The target is the integral membrane protein CcmA from Betaproteobacteria, which is involved in cell shape determination.

Target sequence: MPAERLDAINSRIAEDAVFDGSLSTTEPDLGLRIDGTLHGPVYLGMGGTIHIGPKGVVLDTVIEADHILIEGQVRGTVLARQTLELTGTASLLGDVVYGTLLDVHAGAKLRGRIEYRPLVDEPEGA

Starting minibinder sequence: GGRFVFREGDEVLSFESDDIPKMSAEELTAILRFAEDNEIELMIPDPDGEMVDLKDYLRELLAAQ

A model of the two together, with the target as the first chain:
Amino acid sequence: MPAERLDAINSRIAEDAVFDGSLSTTEPDLGLRIDGTLHGPVYLGMGGTIHIGPKGVVLDTVIEADHILIEGQVRGTVLARQTLELTGTASLLGDVVYGTLLDVHAGAKLRGRIEYRPLVDEPEGA
Amino acid sequence: GGRFVFREGDEVLSFESDDIPKMSAEELTAILRFAEDNEIELMIPDPDGEMVDLKDYLRELLAAQ
């Protein structure tokens, strides 16, 4: 995950916080850092980034953004319209949809179904 | 198929799911080892669109070689 994209994150669910609600925005280039517990859907618009920190926990919900970085725990659906990255501390149980890249570091636990959904038709072949 | 990257330190396995049937035994073995060592339990679509377990699919392709 490029440092510039992480530096653009401007909202945070703090380590001891529990957020029970929904967040939906079409405002571009927003970022959300999750260090606490999320119980509710998240939709970020174009250029949006969700960063689940090592202590972050996302339960029984859907999170959607262009770029998603997971260091913590996710149970639910992850819709990364472009990139999804799981670090070695990550645990993901559920469905994944990604648009360009799924990057999995050794140590990550990943269980579920994977769907590739490109944003635009790409030329045939790599 | 979209781009998969399995990463361990400086070692990088980069591939597309549609290319799995065309991969060499060495490439298939490397992907399978990573998935086994890290307890990766993924269901992916095969060429017919049927959801299959990644490790079982890789083992089947290796056995056919």
């Amino acid at each position: 995950m490029p440092a510039e994209r992480l530096d653009a994150i401007n909202s945070r669910i703090a380590e001891d916080a529990v957020f029970d609600g929904s967040l939906s925005t079409t405002e571009p280039d927003l970022g959300l850092r999750i260090d606490g517990t999320l119980h509710g859907p998240v939709y970020l618009g174009m250029g949006g980034t969700i960063h689940i920190g090592p202590k972050g926990v996302v339960l029984d919900t859907v999170i959607e953004a262009d770029h998603i970085l997971i260091e913590g725990q996710v149970r639910g659906t992850v819709l990364a319209r472009q990139t999804l990255e799981l670090t070695g501390t990550a645990s993901l149980l559920g469905d994944v949809v990604y648009g360009t890249l799924l990057d999995v570091h050794a140590g990550a636990k990943l269980r579920g179904r994977i769907e590739y959904r490109p944003l635009v038709d790409e030329p045939e072949g790599a | 198929g979209g781009r998969f990257v399995f990463r361990e330190g400086d070692e990088v396995l980069s591939f597309e799911s549609d290319d799995i049937p065309k991969m060499s035994a060495e490439e298939l073995t490397a992907i399978l080892r990573f998935a086994e060592d890290n307890e990766i339990e993924l269901m992916i679509p095969d060429p017919d669109g049927e959801m299959v377990d990644l490790k079982d699919y890789l083992r089947e392709l290796l056995a056919a070689q």

All structures and outcomes here come from computational prediction rather than measurement, so real binding may differ.

## Design 1: position 7

The first replacement is R to Q at position 7, in the binder's first strand. R7 forms a salt bridge with target D103, lies against H105 and pairs its backbone with V104 and A106. The change is predicted to diminish binding. Q7 keeps the backbone pairing and the H105 contact but offers D103 only a neutral hydrogen bond, so the lost charge pairing is the likely cost. The starting design remains the template.

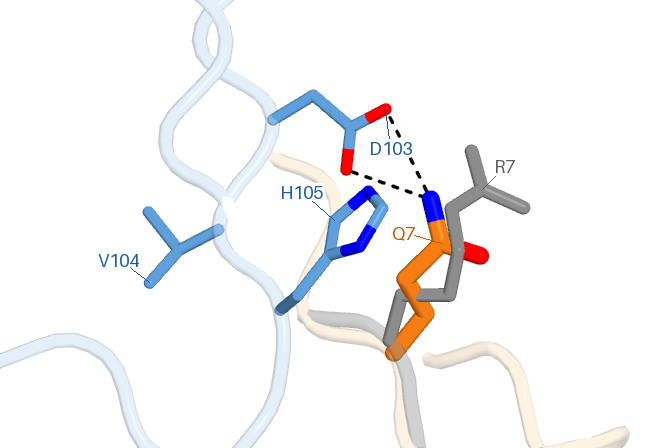
R to Q at position 7 beside target D103, V104 and H105, with the old side chain gray, the new one orange and target residues blue. Throughout, dashed lines are the polar contacts of just the one model drawn; the text goes by what most predictions agree on, which may be fewer bonds.

## Design 2: position 41

Next is E to D at position 41, in the third strand. E41 makes backbone hydrogen bonds to target L110 and G112 and a salt bridge to R111. The modelled interface improves, and this becomes the template. D41 keeps the backbone bonds and still rests against R111, but the salt bridge is gone, so the contacts do not explain the gain.

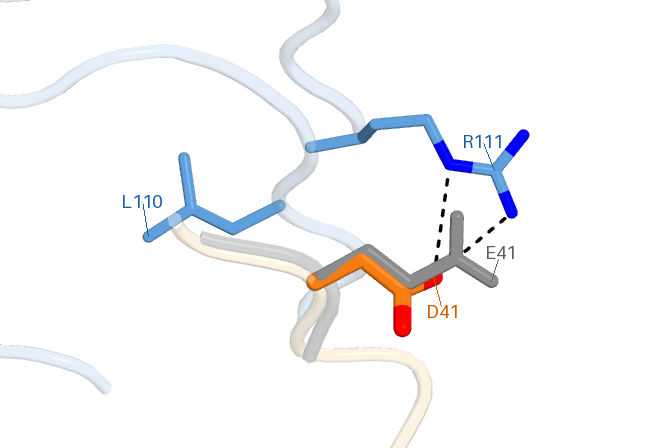
E to D at position 41, with target L110 and R111.

## Design 3: position 37

D to R at position 37 reverses a charge in the second helix, where D37 has no consistent target contact. Predicted binding is essentially unchanged. R37 also stays clear of the target, which probably explains the indifference. D37 stays.

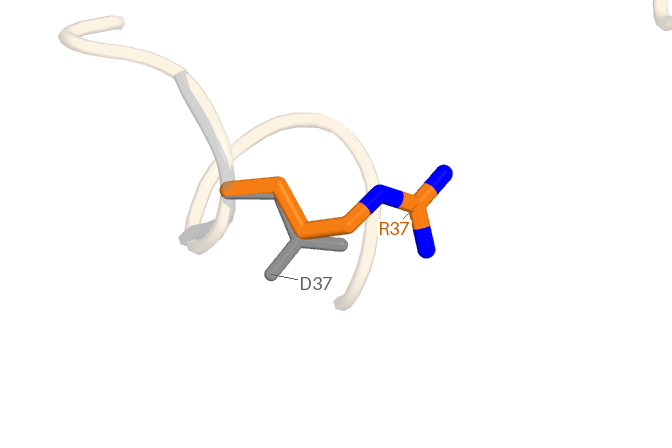
D to R at position 37, with no target residue near enough to show.

## Design 4: position 6

This design tries F to M at position 6, a first-strand residue that rests on target V104. The modelled interface holds steady, and the template is kept. M6 only grazes V104, and binder G2 loses its backbone hydrogen bond to target Y98. However, binder F4 now reaches V104 and binder I44 meets target I114, so neighboring hydrophobic residues may compensate.

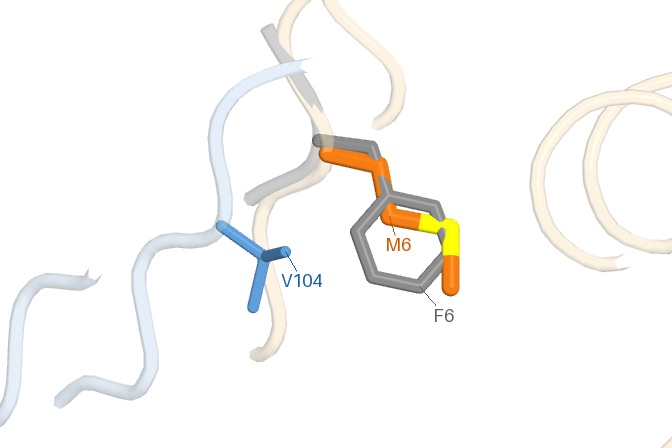
F to M at position 6, with target V104.

## Design 5: position 42

The replacement is L to Q at position 42, where the third-strand leucine sits against target L110 and I114. This design is predicted to bind far more weakly, and no reliable bound arrangement emerges. A likely reason is that a polar amide is costly to bury between aliphatic side chains. L42 stays.

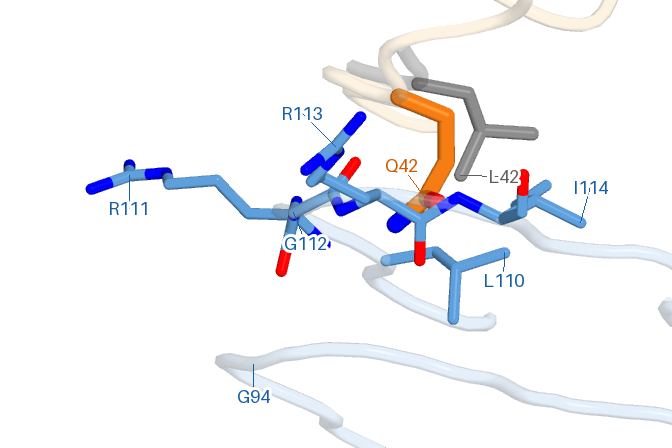
L to Q at position 42, with target G94 and the stretch from L110 to I114.

## Design 6: position 6

F to L at position 6 exchanges the ring that touches target V104 for a branched side chain. Predicted binding is about the same, so F6 remains. L6 maintains the V104 contact, although the bond from binder G2 to target Y98 drops out. With methionine also tolerated, the site seems to accept sizeable hydrophobic residues, aromatic or not.

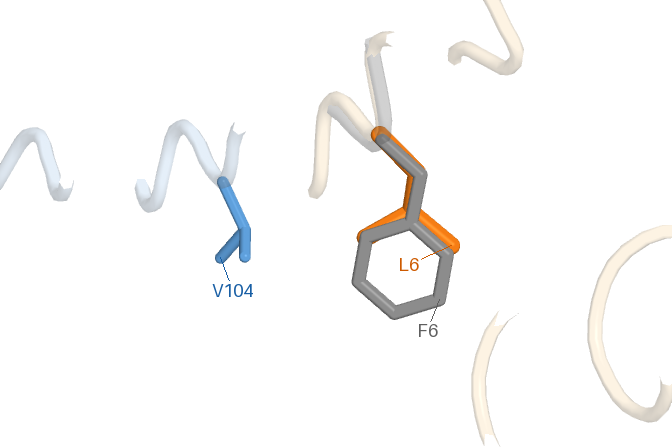
F to L at position 6, with target V104.

## Design 7: position 34

Here the replacement is F to Q at position 34, in the second helix, whose ring covers target V104 and A106. The modelled interface deteriorates sharply, and the binder cannot be placed with confidence. Glutamine probably cannot stand in for a broad nonpolar surface over these small hydrophobic residues. The template keeps F34.

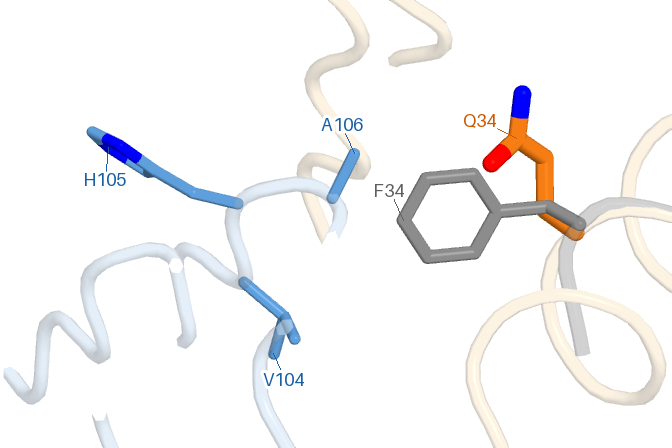
F to Q at position 34, with target V104, H105 and A106.

## Design 8: position 17

S to E at position 17 alters a first-helix residue that makes no lasting contact with the target. The replacement is predicted to boost binding and joins D41 in the template. E17 hydrogen bonds to target Y98, while binder G2 gives up its bond to that tyrosine. The longer side chain plausibly bridges a gap that serine cannot, and a carboxylate is a good acceptor for a tyrosine hydroxyl.

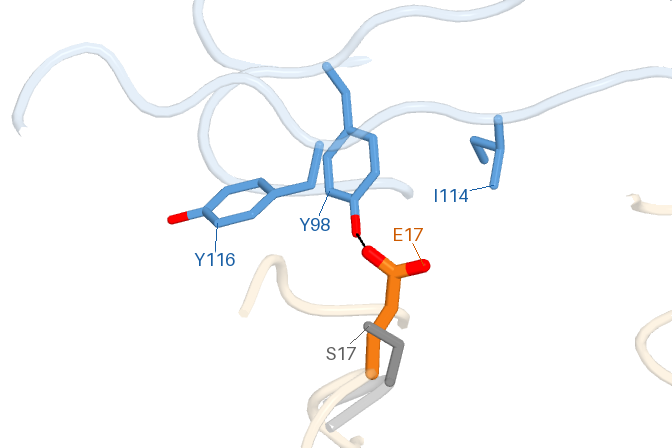
S to E at position 17, with target Y98, I114 and Y116.

## Design 9: positions 1 and 40

Two loop replacements come together: G to S at position 1 and I to M at position 40. G1 only brushes target Y116, and I40 has marginal contact with V104, A108 and L110. The design is predicted to bind more tightly, and both are carried forward.

The backbone of S1 hydrogen bonds to target E122, and M40 settles against V104, perhaps because an unbranched, flexible side chain fits there more easily. Binder D41 gains a salt bridge to target R111, while binder E39 loses its contact with K109 and its backbone pairing with L110. Neither replacement can be credited alone.

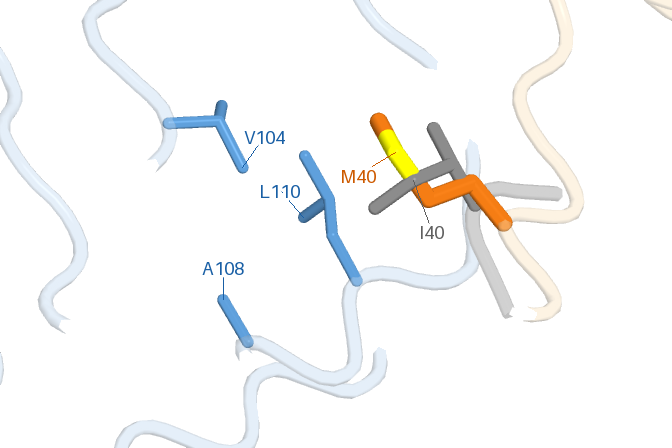
I to M at position 40, with target V104, A108 and L110.

## Design 10: position 34

F to T at position 34 puts a small, branched residue in place of the ring over target V104 and A106. It is predicted to diminish binding greatly and is not kept. T34 makes no sustained target contact. Like glutamine, it presumably lacks the nonpolar bulk to cover this patch.

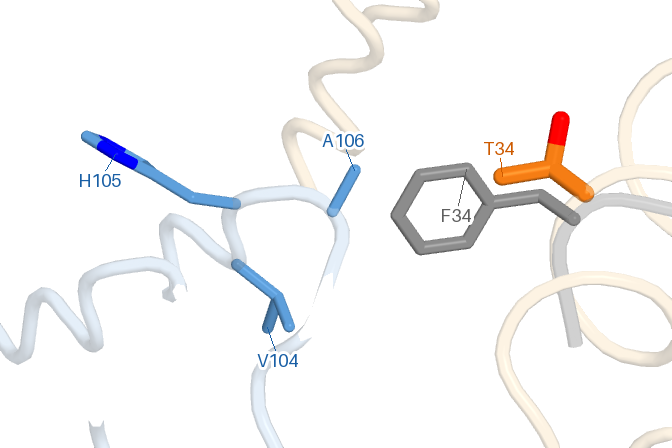
F to T at position 34, with target V104, H105 and A106.

## Design 11: position 2

With G to Q at position 2, a side chain is added to a loop residue that lightly touches target Y98, T100 and Y116. The modelled interface deteriorates, so G2 stays. Q2 hydrogen bonds to Y98 and lies against both tyrosines, and binder M40 picks up target A108. But binder F4 loses target Y98 and I114, and binder R7 fits less closely against target D103. The new contacts seem to come at the expense of more valuable ones along the first strand.

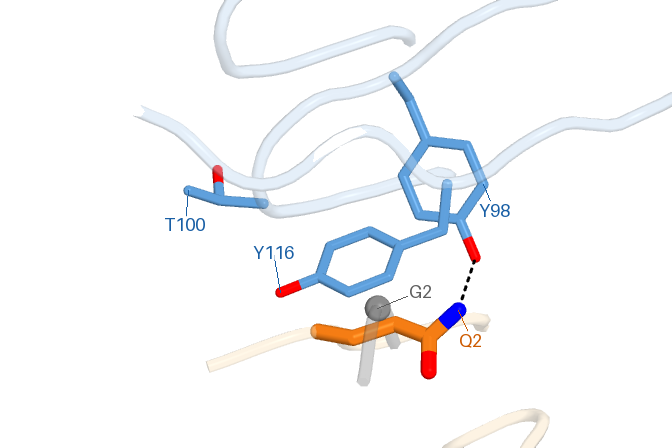
G to Q at position 2, with target Y98, T100 and Y116.

## Design 12: positions 3 and 42

This design combines R to M at position 3 with L to K at position 42. R3 pairs its backbone with target T100 and L102 and leans on L101, while L42 contacts L110 and I114. Much weaker binding is predicted, without a dependable docked structure, and neither is kept. Burying a charged lysine is a plausible cause, given the result with glutamine at 42, but the effect of M3 cannot be separated.

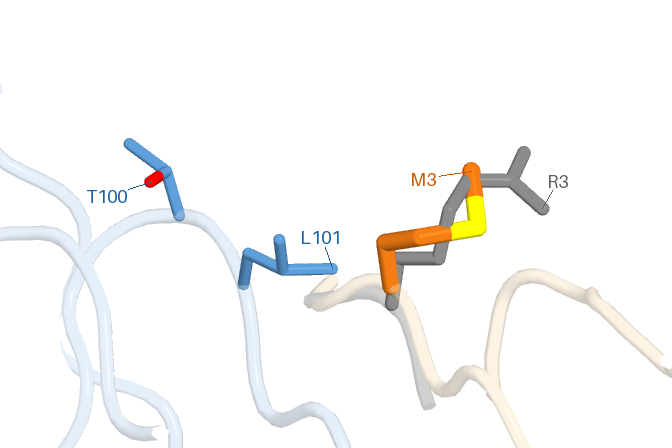
R to M at position 3, with target T100 and L101.

## Design 13: position 2

G to N at position 2 places a shorter amide where glycine skims target Y98, T100 and Y116. The design is predicted to bind more weakly than the template, which stands. N2 hydrogen bonds to Y98 and contacts both tyrosines, yet binder F4 again loses target Y98 and I114, and binder R3 loses target L101. Both amides apparently disturb how the first strand sits, whereas glycine leaves room.

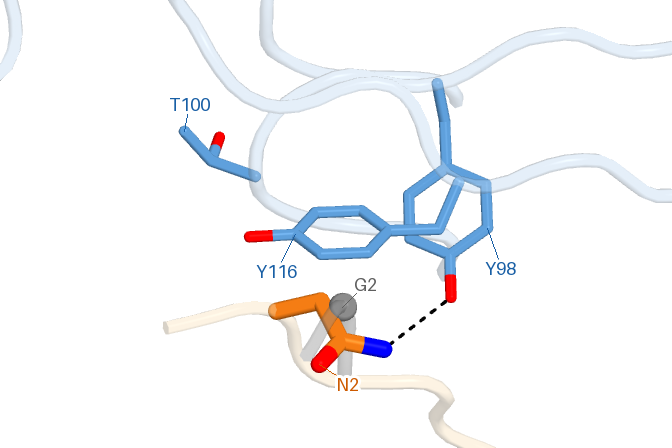
G to N at position 2, with target Y98, T100 and Y116.

## Design 14: position 1

The replacement is S to Y at position 1, the terminal residue whose backbone bonds to target E122. The modelled interface deteriorates markedly, and S1 is retained. Y1 loses that bond and makes only glancing contact with target T100 and Y116. Binder G2 gains a backbone hydrogen bond to Y116, while binder F4 slips off target Y98. The larger residue probably shifts the end of the chain.

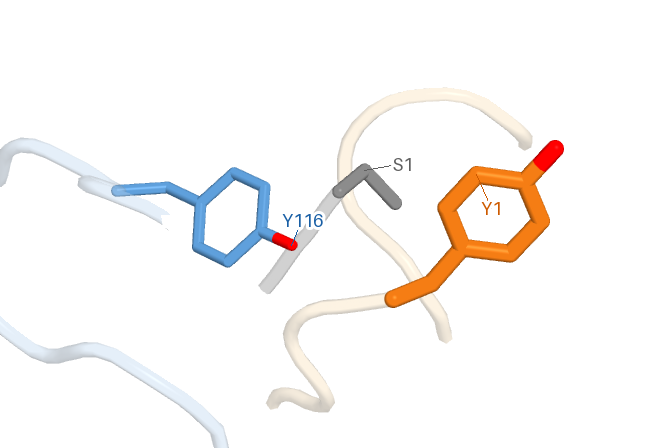
S to Y at position 1 near target Y116, with the old binder overlaid on the new pose.

## Design 15: position 1

S to H at position 1 tries a smaller ring at the residue bonded to target E122. A large drop in binding is predicted, and the template is unchanged. H1 hardly meets target T100 and Y116, the E122 bond disappears, and binder G2 again bonds to Y116. Since the lost bond involves the backbone, serine's role may be to let the terminus sit within reach of E122.

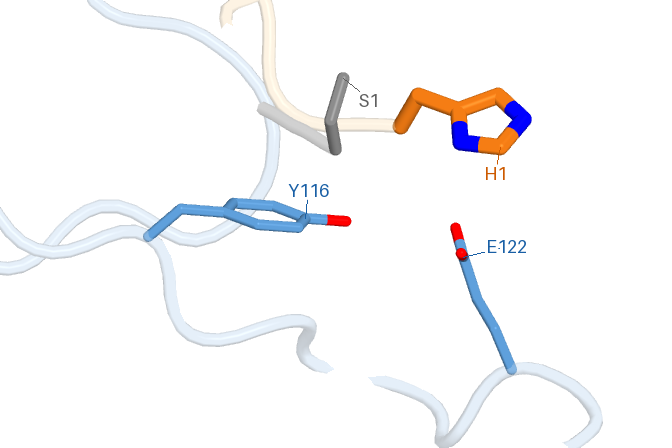
S to H at position 1, with target Y116 and E122.

## Design 16: position 34

F to N at position 34 puts a short amide in place of the ring contacting target V104 and A106. This is predicted to bind far more weakly, so F34 stays. N34 has no stable target contact. Binder F6 loses target V104, binder N38 loses its side-chain packing with A106, and binder F4 trades target Y98 for V104. All three polar substitutes fare badly, suggesting that the ring both covers the patch and supports its neighbors.

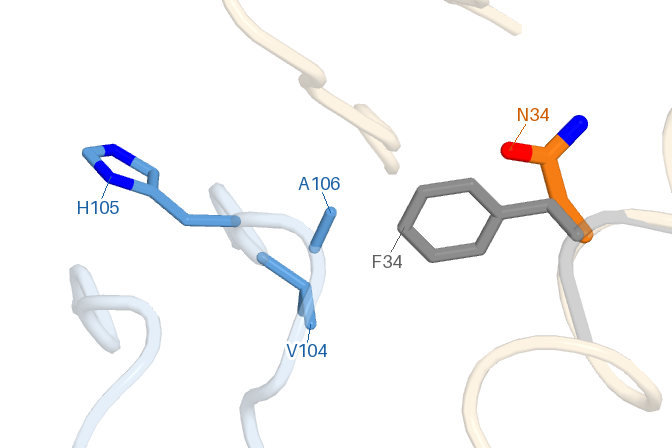
F to N at position 34, with target V104, H105 and A106.

## Design 17: positions 6 and 44

F to S at position 6 is paired with I to A at position 44. F6 rests on target V104, and I44, in the third strand, on target I114. The modelled interface deteriorates severely, leaving no trustworthy binding geometry, and both are dropped. Each removes hydrophobic bulk, which may hollow out the interface or the binder's own core, but their shares are unknown.

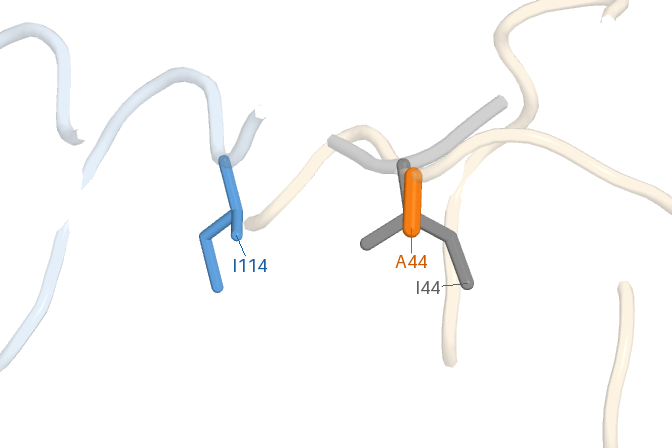
I to A at position 44, with target I114.

## Design 18: positions 43 and 45

Both replacements are in the third strand: M to F at position 43 and P to F at position 45. M43 pairs its backbone with target G112 and I114 and lies along R113, while P45 just grazes I114. Predicted binding hardly moves, and the template is kept. F43 preserves the methionine's contacts, and F45 adds one with target E115. Backbone pairing may matter more here than side-chain identity, though opposing effects could also cancel.

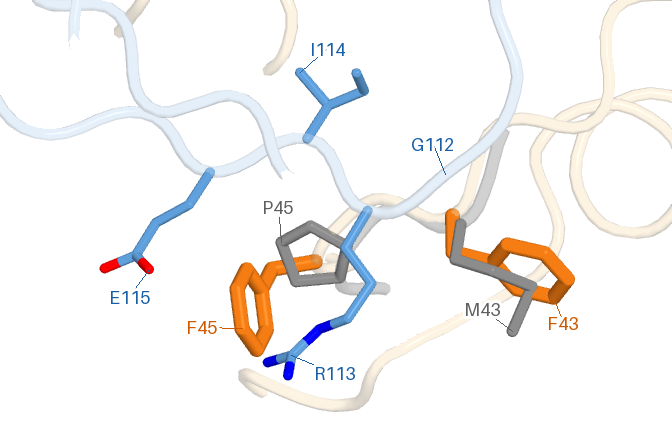
M to F at position 43 and P to F at position 45, with target G112, R113, I114 and E115.

## Design 19: positions 1 and 38

S to N at position 1 comes with N to S at position 38. S1 bonds to target E122, while N38, in the second helix, touches A106 and hydrogen bonds to the backbone of G107. The pair is predicted to diminish binding substantially and is not adopted. The backbone of N1 bonds to target Y116 instead, S38 only skirts A106, G107 and A108, and binder F4 loses target I114. A displaced terminus and a side chain too short for G107 could each contribute.

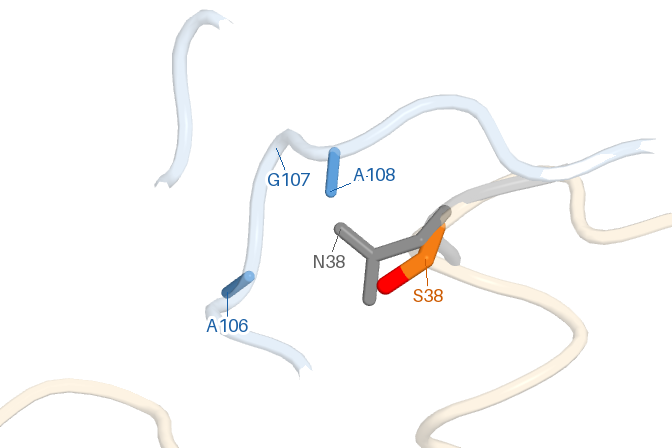
N to S at position 38, with target A106, G107 and A108.

## What this target wants from a binder

The best overall is design 9, carrying S1, E17, M40 and D41. It is predicted to bind far more tightly than the starting design, with a confidently modelled interface.

Final sequence: SGRFVFREGDEVLSFEEDDIPKMSAEELTAILRFAEDNEMDLMIPDPDGEMVDLKDYLRELLAAQ

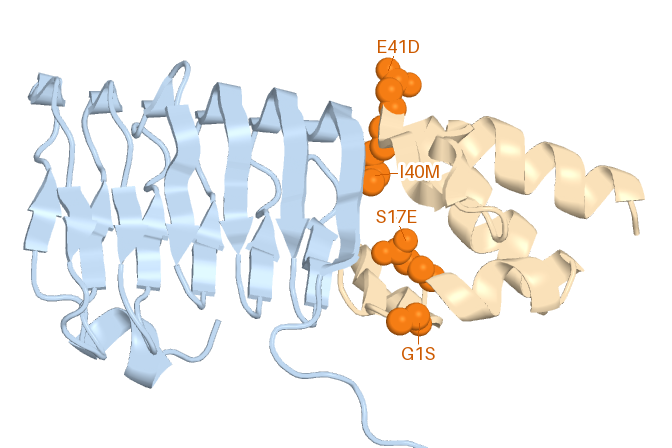
The final complex, with the target pale blue, the binder pale orange and side chains that differ from the start as orange spheres.

The predictions favor a binder that pairs with two target strands: binder R3, V5 and R7 run along target T100 to A106, and binder D41 and M43 along target L110 to I114. Between them, target L102, V104, A106, L110 and I114 call for hydrophobic cover, supplied by binder F4, F6, F34, M40, L42 and I44. F34 and L42 look especially important, while position 6 also accepts leucine or methionine.

Around the edges, the models prefer a positive residue at 7 for target D103, aspartate at 41 beside target R111, and glutamate at 17 for target Y98. Keeping N38 against target G107 looks prudent, although it is never changed alone. Serine at 1 and glycine at 2 suit the chain's start, while positions 37, 43 and 45 appear tolerant in the few variants tried.

The predictions argue against polar residues at 34 or 42, shrinking 6 and 44 together, rings at 1 and amides at 2, where new contacts come with losses along the first strand.